The target was plastocyanin, with this sequence: MTLLTRRATLRLAATSFALPLAAAMARADGHATNHTVVIKDFAFTPANLQIKAGDTVTWVNQDSAQHSAWESTNNAFDIGLLSTGQSASLTFARAGAFNYRCRPHGNMRGSITIS

The starting nanobody, numbered sequentially along its chain: QVQLVESGGGLVQAGGSLRLSCAASGRTDSISPMGWYRQAPGKQRELVAAITSGGASMYGDFVKGRFTISRGNAKNTVYLQMNSLSVEDTAVYYCAAPDPSRAKYGMNNEEAYPYWGQGTQVTVSS

Backbone model:
């Protein structure tokens, strides 16, 4: 555990060990950027979002209808139903990509790519 | 049937750190989401953090970046690293796990989690 702080000083020295620990460390650095996705007119804006590991995405519902963000293929996340004006946030620790939809409105789709 | 065992609680001075662990047993599949809740005397139980098997996490507003939920790659174990603790963080901390029959509830909703550990006491002294 303590060895990991020495690695942060070196930045690149530990890549040869081939363990994907970067996702676990990104949150601890405090470098999280918050990205807002507005839900309005039955759409996610932006619909396609690119973020870095450790960043946070906040959905804000501006419609009168309830909406959610749900990765339905693998059930990888579900922020729950948001009423008008409500918001929810997720922090993504690991690189990857997700396609998601609104649970009640299947044609509302978005994507998040994490590098 | 999920059994949850928390550990790592204790007495710590304000400004200090603790690391809580939760081990889930009774299921071999990946349990997702898993959460930490806390309850102080006389207060309602509140979400501290939740994490999915894919590593997506959310936090209660009071956390303000001080806590980090993480997940072990095996054995359905979750951790809560708590830094910069204050007396207001004194509570019993509970690990919580979902059931597939509750999939309609989002990860921020207590109703998603029918399974709870016995809790571990965290006490922050000034």
């Amino acid at each position: 555990m303590t060895l990991l702080t020495r690695r942060a000083t070196l930045r690149l020295a530990a890549t040869s060990f081939a363990l994907p620990l970067a996702a676990a460390m990104a949150r601890a650095d405090g470098h999280a950027t918050n990205h807002t996705v507005v839900i309005k007119d039955f759409a996610f804006t932006p619909a396609n979002l690119q973020i870095k590991a450790g960043d946070t995405v906040t959905w804000v519902n501006q419609d009168s209808a309830q909406h959610s963000a749900w990765e339905s293929t693998n059930n990888a996340f579900d922020i729950g139903l948001l009423s008008t004006g409500q918001s929810a946030s997720l922090t993504f620790a690991r690189a990857g990509a997700f396609n998601y939809r609104c649970r009640p409105h299947g044609n509302m789709r978005g994507s998040i790519t994490i590098s | 049937q999920v059994q949850l065992v928390e550990s790592g609680g204790g007495l710590v001075q304000a400004g200090g750190s603790l690391r809580l662990s939760c081990a889930a047993s009774g299921r071999t599949d990946s349990i997702s989401p898993m959460g930490w809740y806390r309850q102080a005397p006389g207060k309602q139980r509140e979400l501290v953090a939740a994490i999915t098997s894919g590593g997506a996490s959310m936090y209660g507003d009071f956390v303000k970046g001080r806590f980090t939920i993480s997940r072990g790659n095996a054995k359905n174990t979750v951790y809560l690293q708590m830094n910069s603790l204050s007396v207001e963080d004194t509570a019993v901390y509970y690990c919580a796990a979902p059931d597939p029959s509750r999939a309609k509830y989002g990860m921020n909703n207590e109703e998603a989690y029918p399974y709870w550990g016995q809790g571990t006491q965290v006490t922050v002294s000034s």

All structures and changes in binding described here were computed predictions, and none was measured.

In simulations of the complex, the G106D variant was predicted to bind less favorably than its parent, the starting design, and was set aside. Gly106, in the binder's CDR3, had only brushed the target's Asp78 and Gly80. With aspartate there, the binder could not be placed reliably. A new carboxylate near target Asp78 may have been repelled, or the site may simply have had little room for a side chain.

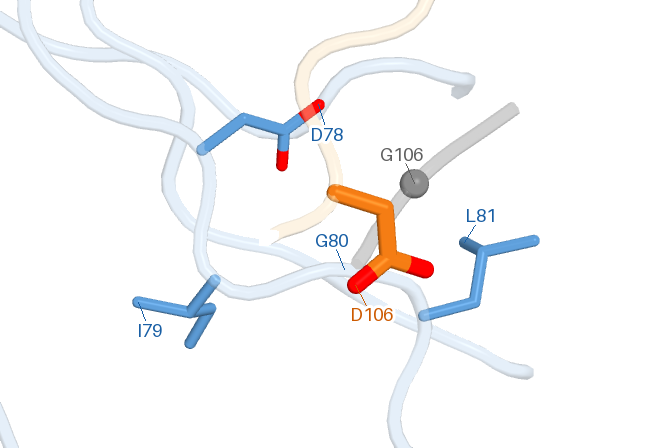
Close-up of G106D, with the old residue in gray, the new side chain in orange and target residues Asp78, Ile79, Gly80 and Leu81 in blue. Here and below, any dashes link polar atoms that lie close in one sampled model; the description keeps to bonds found in a majority of the models.

Predicted engagement of the target by the G55F+M107Y variant remained about the same, and the parent was kept. In CDR2, Gly55 had grazed the target from Thr91 to Arg94, whereas Phe55 rested against Arg94. In CDR3, Met107 had touched target Leu90 and formed a main-chain hydrogen bond with Asp78. Tyr107 also bonded to the Asp78 backbone and lay against target Phe77, Asp78 and Leu90. As the binder shifted, its Gly54 gained a backbone bond with target Ala76 and its Ala56 reached Leu90, but its Ala103 lost a backbone bond to target Arg103. These gains and losses may have offset each other.

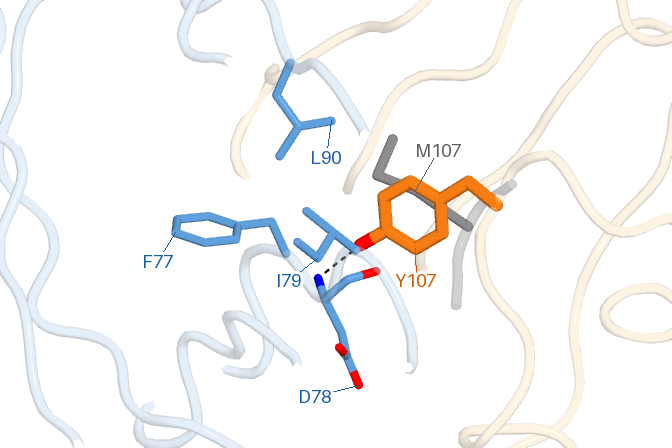
Close-up of M107Y with target residues Phe77, Asp78, Ile79 and Leu90.

N108Y was a large loss for predicted binding. Asn108, in CDR3, had made only glancing contact with the target's Ile79 and Gly80, and the tyrosine variant gave no trustworthy model of the complex. So light a contact did not explain so large a drop, although a bulky ring may have been hard to fit in place of a small polar amide.

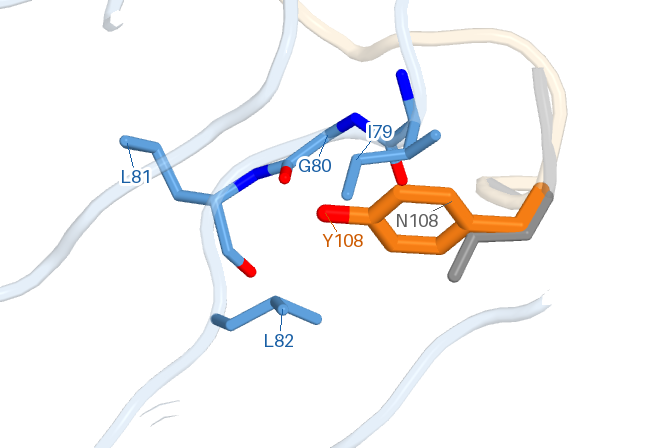
N108Y laid onto the parent's pose, with target residues Ile79, Gly80, Leu81 and Leu82.

Following G106S, the modelled complex was less stable. Ser106 skimmed the target's Asp78 and Gly80 much as glycine had, but the binder changed position. Since small, neutral serine fared poorly as well as aspartate, charge alone was an unlikely explanation. CDR3 may have needed a backbone conformation here that glycine adopts more easily than other residues.

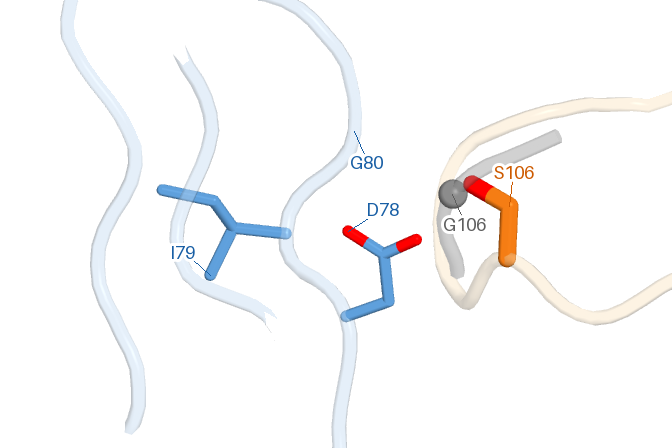
Close-up of G106S with target residues Asp78, Ile79 and Gly80.

Grafting S57T onto the parent greatly loosened its predicted grip on the target. Ser57, in CDR2, had shared a backbone hydrogen bond with Thr91, in a strand of the target. Threonine kept the hydroxyl and added only a methyl group, yet no dependable binding arrangement emerged. Branching so near the main chain may have disturbed the pairing with that strand.

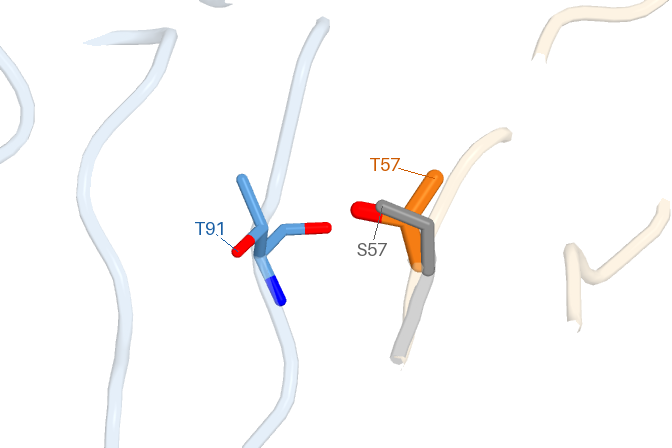
S57T laid onto the parent's pose, with target residue Thr91.

After S57T+M58S, the binder was predicted to hold the target far more loosely than the parent did. In the parent, Ser57 had paired with target Thr91 while Met58 leaned on target Leu90. The variant's placement was too uncertain to assign contacts. Shortening methionine to serine probably gave up nonpolar contact, but S57T alone had already been very costly, so the effect of M58S could not be judged.

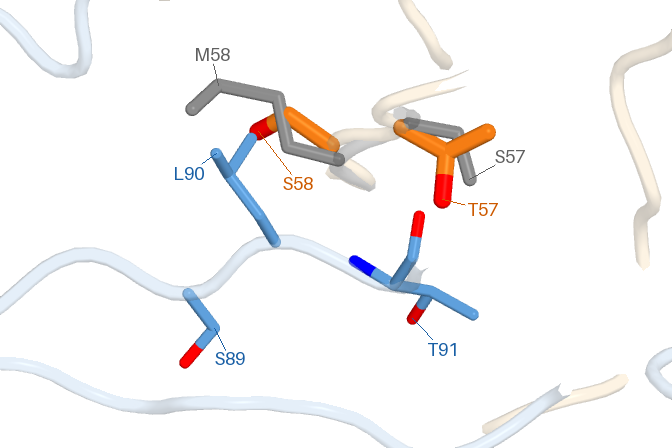
S57T+M58S laid onto the parent's pose, with target residues Ser89, Leu90 and Thr91.

In simulations, the S57K variant was predicted to bind far less favorably than the parent. A long, positively charged side chain replaced the serine that had paired with target Thr91, and the binder's position became uncertain. Lysine could in principle have made the same main-chain bond, so the parent's contacts did not account for the loss.

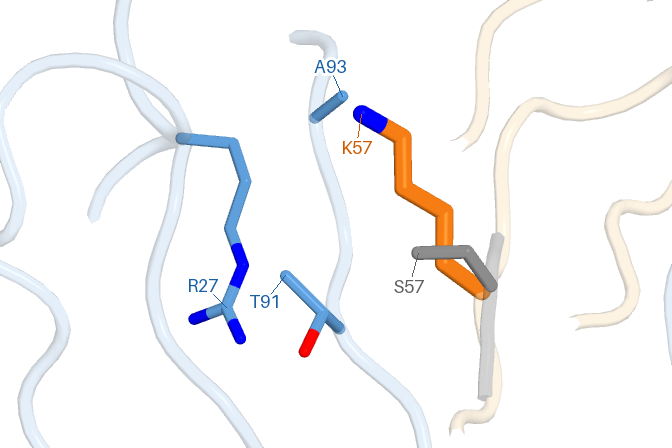
S57K laid onto the parent's pose, with target residues Arg27, Thr91 and Ala93.

Computed engagement of the target by the N108I variant waned sharply. Where Asn108 had lightly touched the target's Ile79 and Gly80, no contacts could be trusted for isoleucine. This side chain is much closer to asparagine in size than tyrosine is, which suggested that the amide's polarity or shape mattered too, perhaps for the conformation of CDR3.

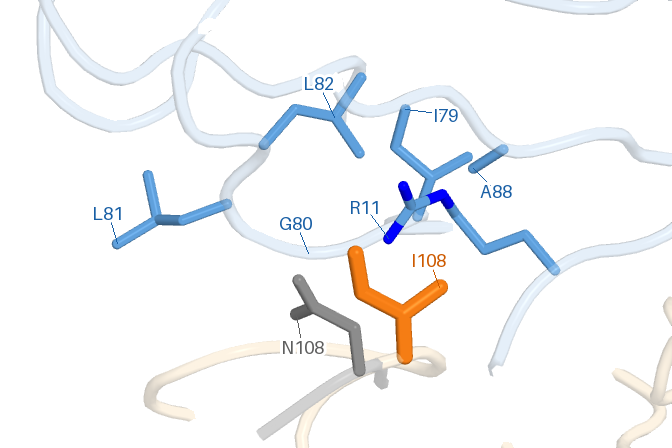
Close-up of N108I with target residues including Ile79, Gly80, Leu81 and Leu82.

G55D was a large gain for predicted binding, and this variant became the parent. Gly55 had offered only faint contact with the target from Thr91 to Arg94. In a shifted pose, Asp55 lay against target Arg94, formed a salt bridge with it and made a main-chain hydrogen bond with target Ala93. Phenylalanine had also reached Arg94 without a net benefit, though in the company of M107Y. The complementary charge and the added backbone bond therefore seemed likelier sources of the gain than contact alone.

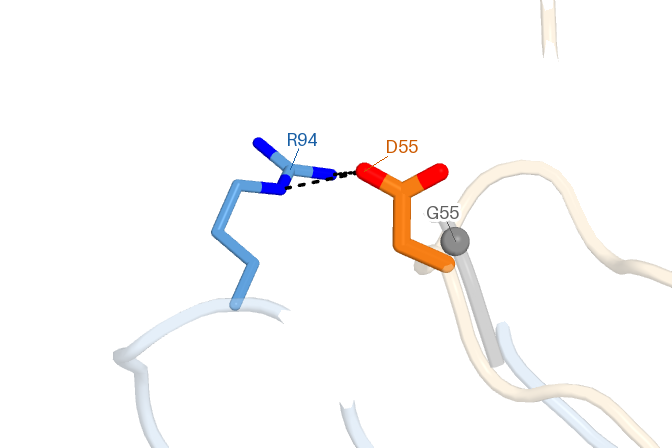
G55D beside target residue Arg94, with the old binder laid onto the new pose.

Following S57T on the Asp55 parent, the modelled complex was much less stable. This time the contacts could be read, and Thr57 kept the backbone bond with target Thr91. The binder moved, however: its Asp55 lost the bond with target Ala93, its Thr52 came away from target Ala76, and its Met107 no longer rested on target Asp78. The extra methyl group appeared to be accommodated at the expense of contacts elsewhere.

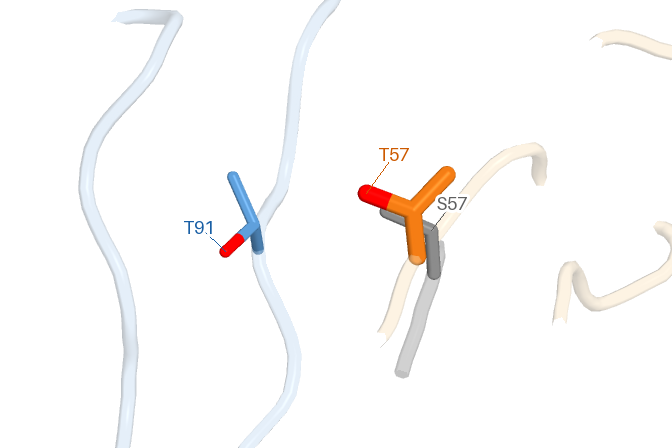
Close-up of S57T with target residue Thr91.

Grafting N108W onto the parent markedly weakened its predicted grip. Unlike the lightly engaged asparagine, Trp108 pressed against the target's Leu3 and Ile79 and hydrogen-bonded to the Ile79 backbone. In the accompanying shift, the binder's Met107 lost its packing against target Asp78, and its Arg71 came close to the like-charged target Arg94. Those costs may have outweighed the new contacts. Tyrosine, isoleucine and tryptophan, all more hydrophobic than asparagine, had each fared badly here.

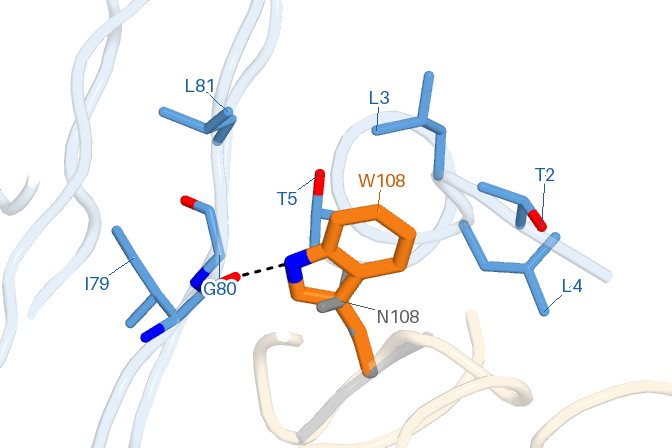
Close-up of N108W with target residues Thr2 to Thr5 and Ile79 to Leu81.

After S57G, the binder was expected to hold the target much more loosely than the parent did. Gly57 still paired with the backbone of target Thr91, but the pose changed. The binder's Gly54 gained a main-chain bond with target Ala76 and its Ala56 met target Leu90, while Asp55 lost its bond with target Ala93. Removing the side chain may have left CDR2 too flexible to stay aligned with the target strand.

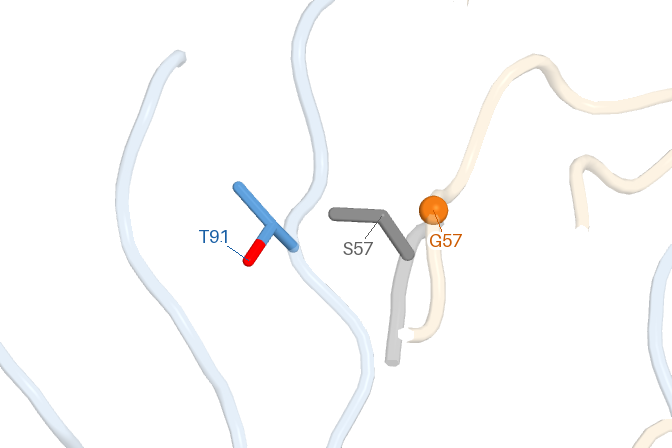
Close-up of S57G with target residue Thr91.

In simulations, the A103E+P114A variant was predicted to bind more favorably than the parent, and both CDR3 substitutions were carried forward alongside G55D. The backbone of the binder's Ala103 had bonded to the target's Arg103, whereas Glu103 made no lasting contact with the target. Neither did proline or alanine at binder position 114. Instead, the binder settled so that its Met58 reached target Ile79 and its Tyr105 lay against target Arg103. The benefit seemed indirect, perhaps through a reshaped CDR3, and could not be assigned to either substitution alone.

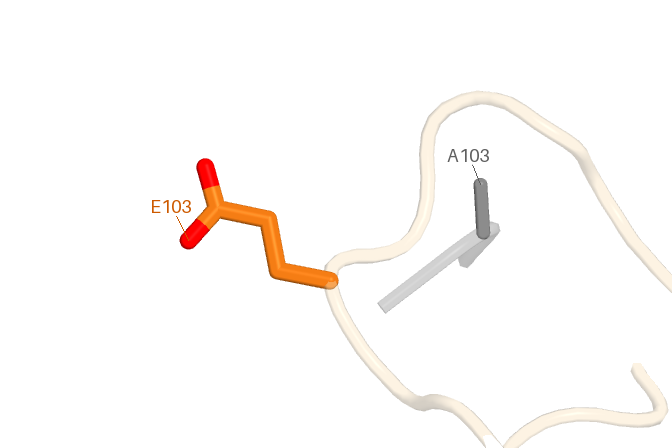
A103E with the old binder laid onto the new pose and no target residue near enough to be drawn.

Predicted engagement of the target by the A56G variant fell steeply. Ala56, in CDR2, had sat against target Phe92, while Gly56 scarcely reached the target's Leu90, Thr91 and Phe92. The binder shifted, its Gly54 gaining a backbone bond with target Ala76 as its Asp55 lost the one with Ala93. The same exchange had accompanied S57G. The alanine methyl group probably both supplied hydrophobic contact and steadied the loop.

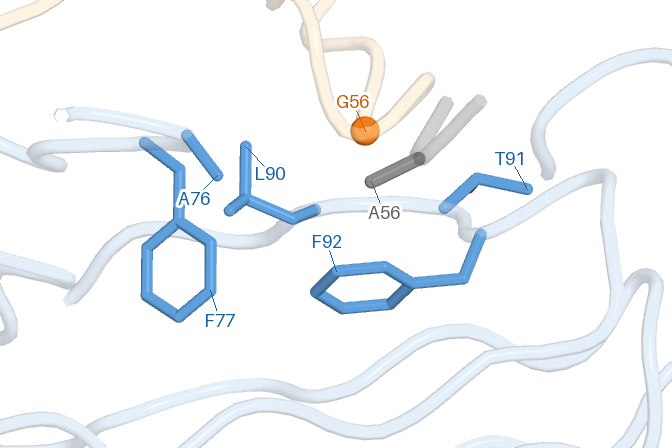
Close-up of A56G with target residues Ala76, Phe77, Leu90, Thr91 and Phe92.

S57H was roughly neutral for predicted binding, so serine was retained. In this parent, Ser57 had both paired with target Thr91 through the main chain and bonded to its backbone through the hydroxyl. His57 kept the pairing and lay against Thr91. With the binder repositioned, its Ala56 gained contact with target Leu90, but Thr52 lost its bond and packing with target Ala76, and Asp55 lost its bond with target Ala93. The new packing may have compensated. Tolerance of histidine showed that size alone did not govern position 57.

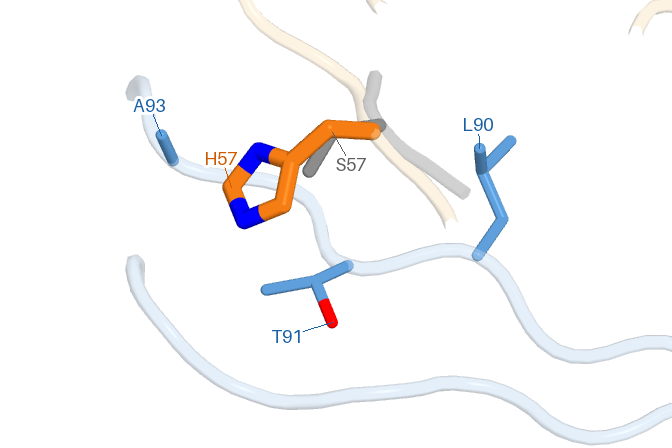
Close-up of S57H with target residues Leu90, Thr91 and Ala93.

Following S57N+Y105E, the computed complex was far less stable. The binder's Ser57 had bonded to target Thr91 and its Tyr105 had rested on target Arg103, but in the altered pose neither replacement kept a consistent contact. Glutamate formed no lasting salt bridge with that arginine despite its opposite charge. Because CDR2 and CDR3 changed together, either substitution or both could have caused the loss.

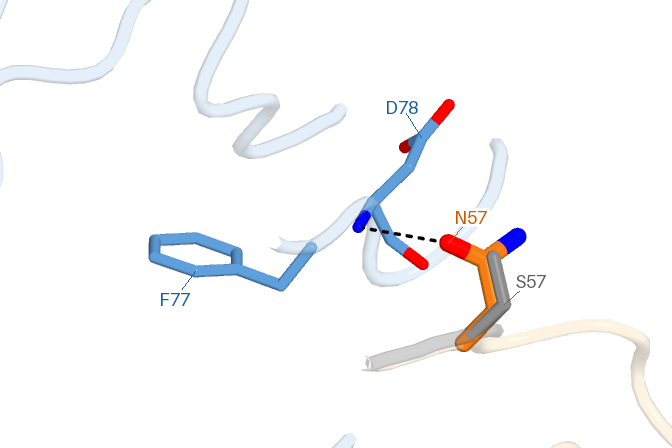
S57N with target residues Phe77 and Asp78, the old binder laid onto the new pose.

Grafting A56I onto the parent improved its predicted grip, and the substitution was kept. Ala56 had packed only against target Phe92, whereas Ile56 nestled among the target's Phe77, Leu90, Phe92 and Phe98. The binder's Thr52 gave up its hydrogen bond to target Ala76 and its packing against Ala76 and Phe77, apparently an affordable trade. Glycine had been worse than alanine and isoleucine was better, consistent with a hydrophobic patch that rewarded fuller coverage.

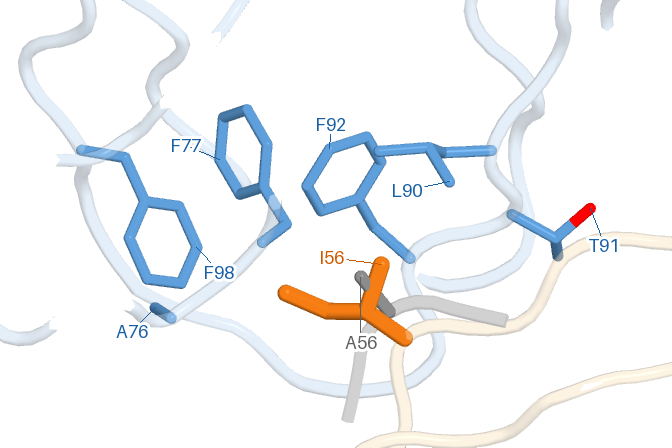
Close-up of A56I with target residues Ala76, Phe77, Leu90, Thr91, Phe92 and Phe98.

The best design overall carried G55D+A56I+A103E+P114A. It ranked far above the starting design in predicted binding, and its interface was modelled with confidence.

Its sequence was: QVQLVESGGGLVQAGGSLRLSCAASGRTDSISPMGWYRQAPGKQRELVAAITSGDISMYGDFVKGRFTISRGNAKNTVYLQMNSLSVEDTAVYYCAAPDPSREKYGMNNEEAYAYWGQGTQVTVSS

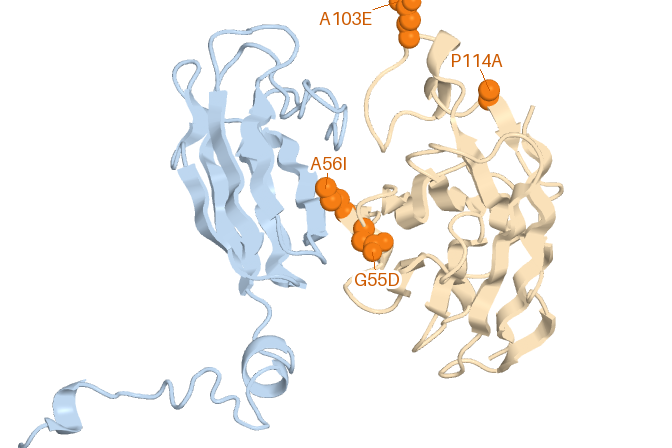
The whole final complex, with the target in pale blue, the binder in pale orange and the side chains that differ from the start as orange spheres.

The predictions favored a binder whose CDR2 ran along the target from Leu90 to Arg94. They preferred aspartate at binder position 55, forming a salt bridge with target Arg94 and a backbone bond with Ala93. Position 56 did best with a sizeable aliphatic side chain, isoleucine, set among the target's Phe77, Leu90, Phe92 and Phe98. Position 57 paired with the backbone of target Thr91, and serine or histidine served about equally there.

Around this core, the favored design used hydrophobic and aromatic side chains. Its Met58 covered target Ile79 and Leu90, its Tyr105 lay against target Arg103, and its Met107 touched target Phe77 and Leu90 while bonding to the backbone of Asp78. None of these positions was varied alone, so their requirements were less certain. The binder's Glu103 and Ala114 were favored as a pair, without any steady contact of their own.

The predictions argued against glycine at binder position 56, against threonine, lysine or glycine at 57, and against the S57N+Y105E combination. They also favored keeping Gly106 over serine or aspartate, and the small polar Asn108 over bulkier or more hydrophobic residues, even though both made only light contact with the target.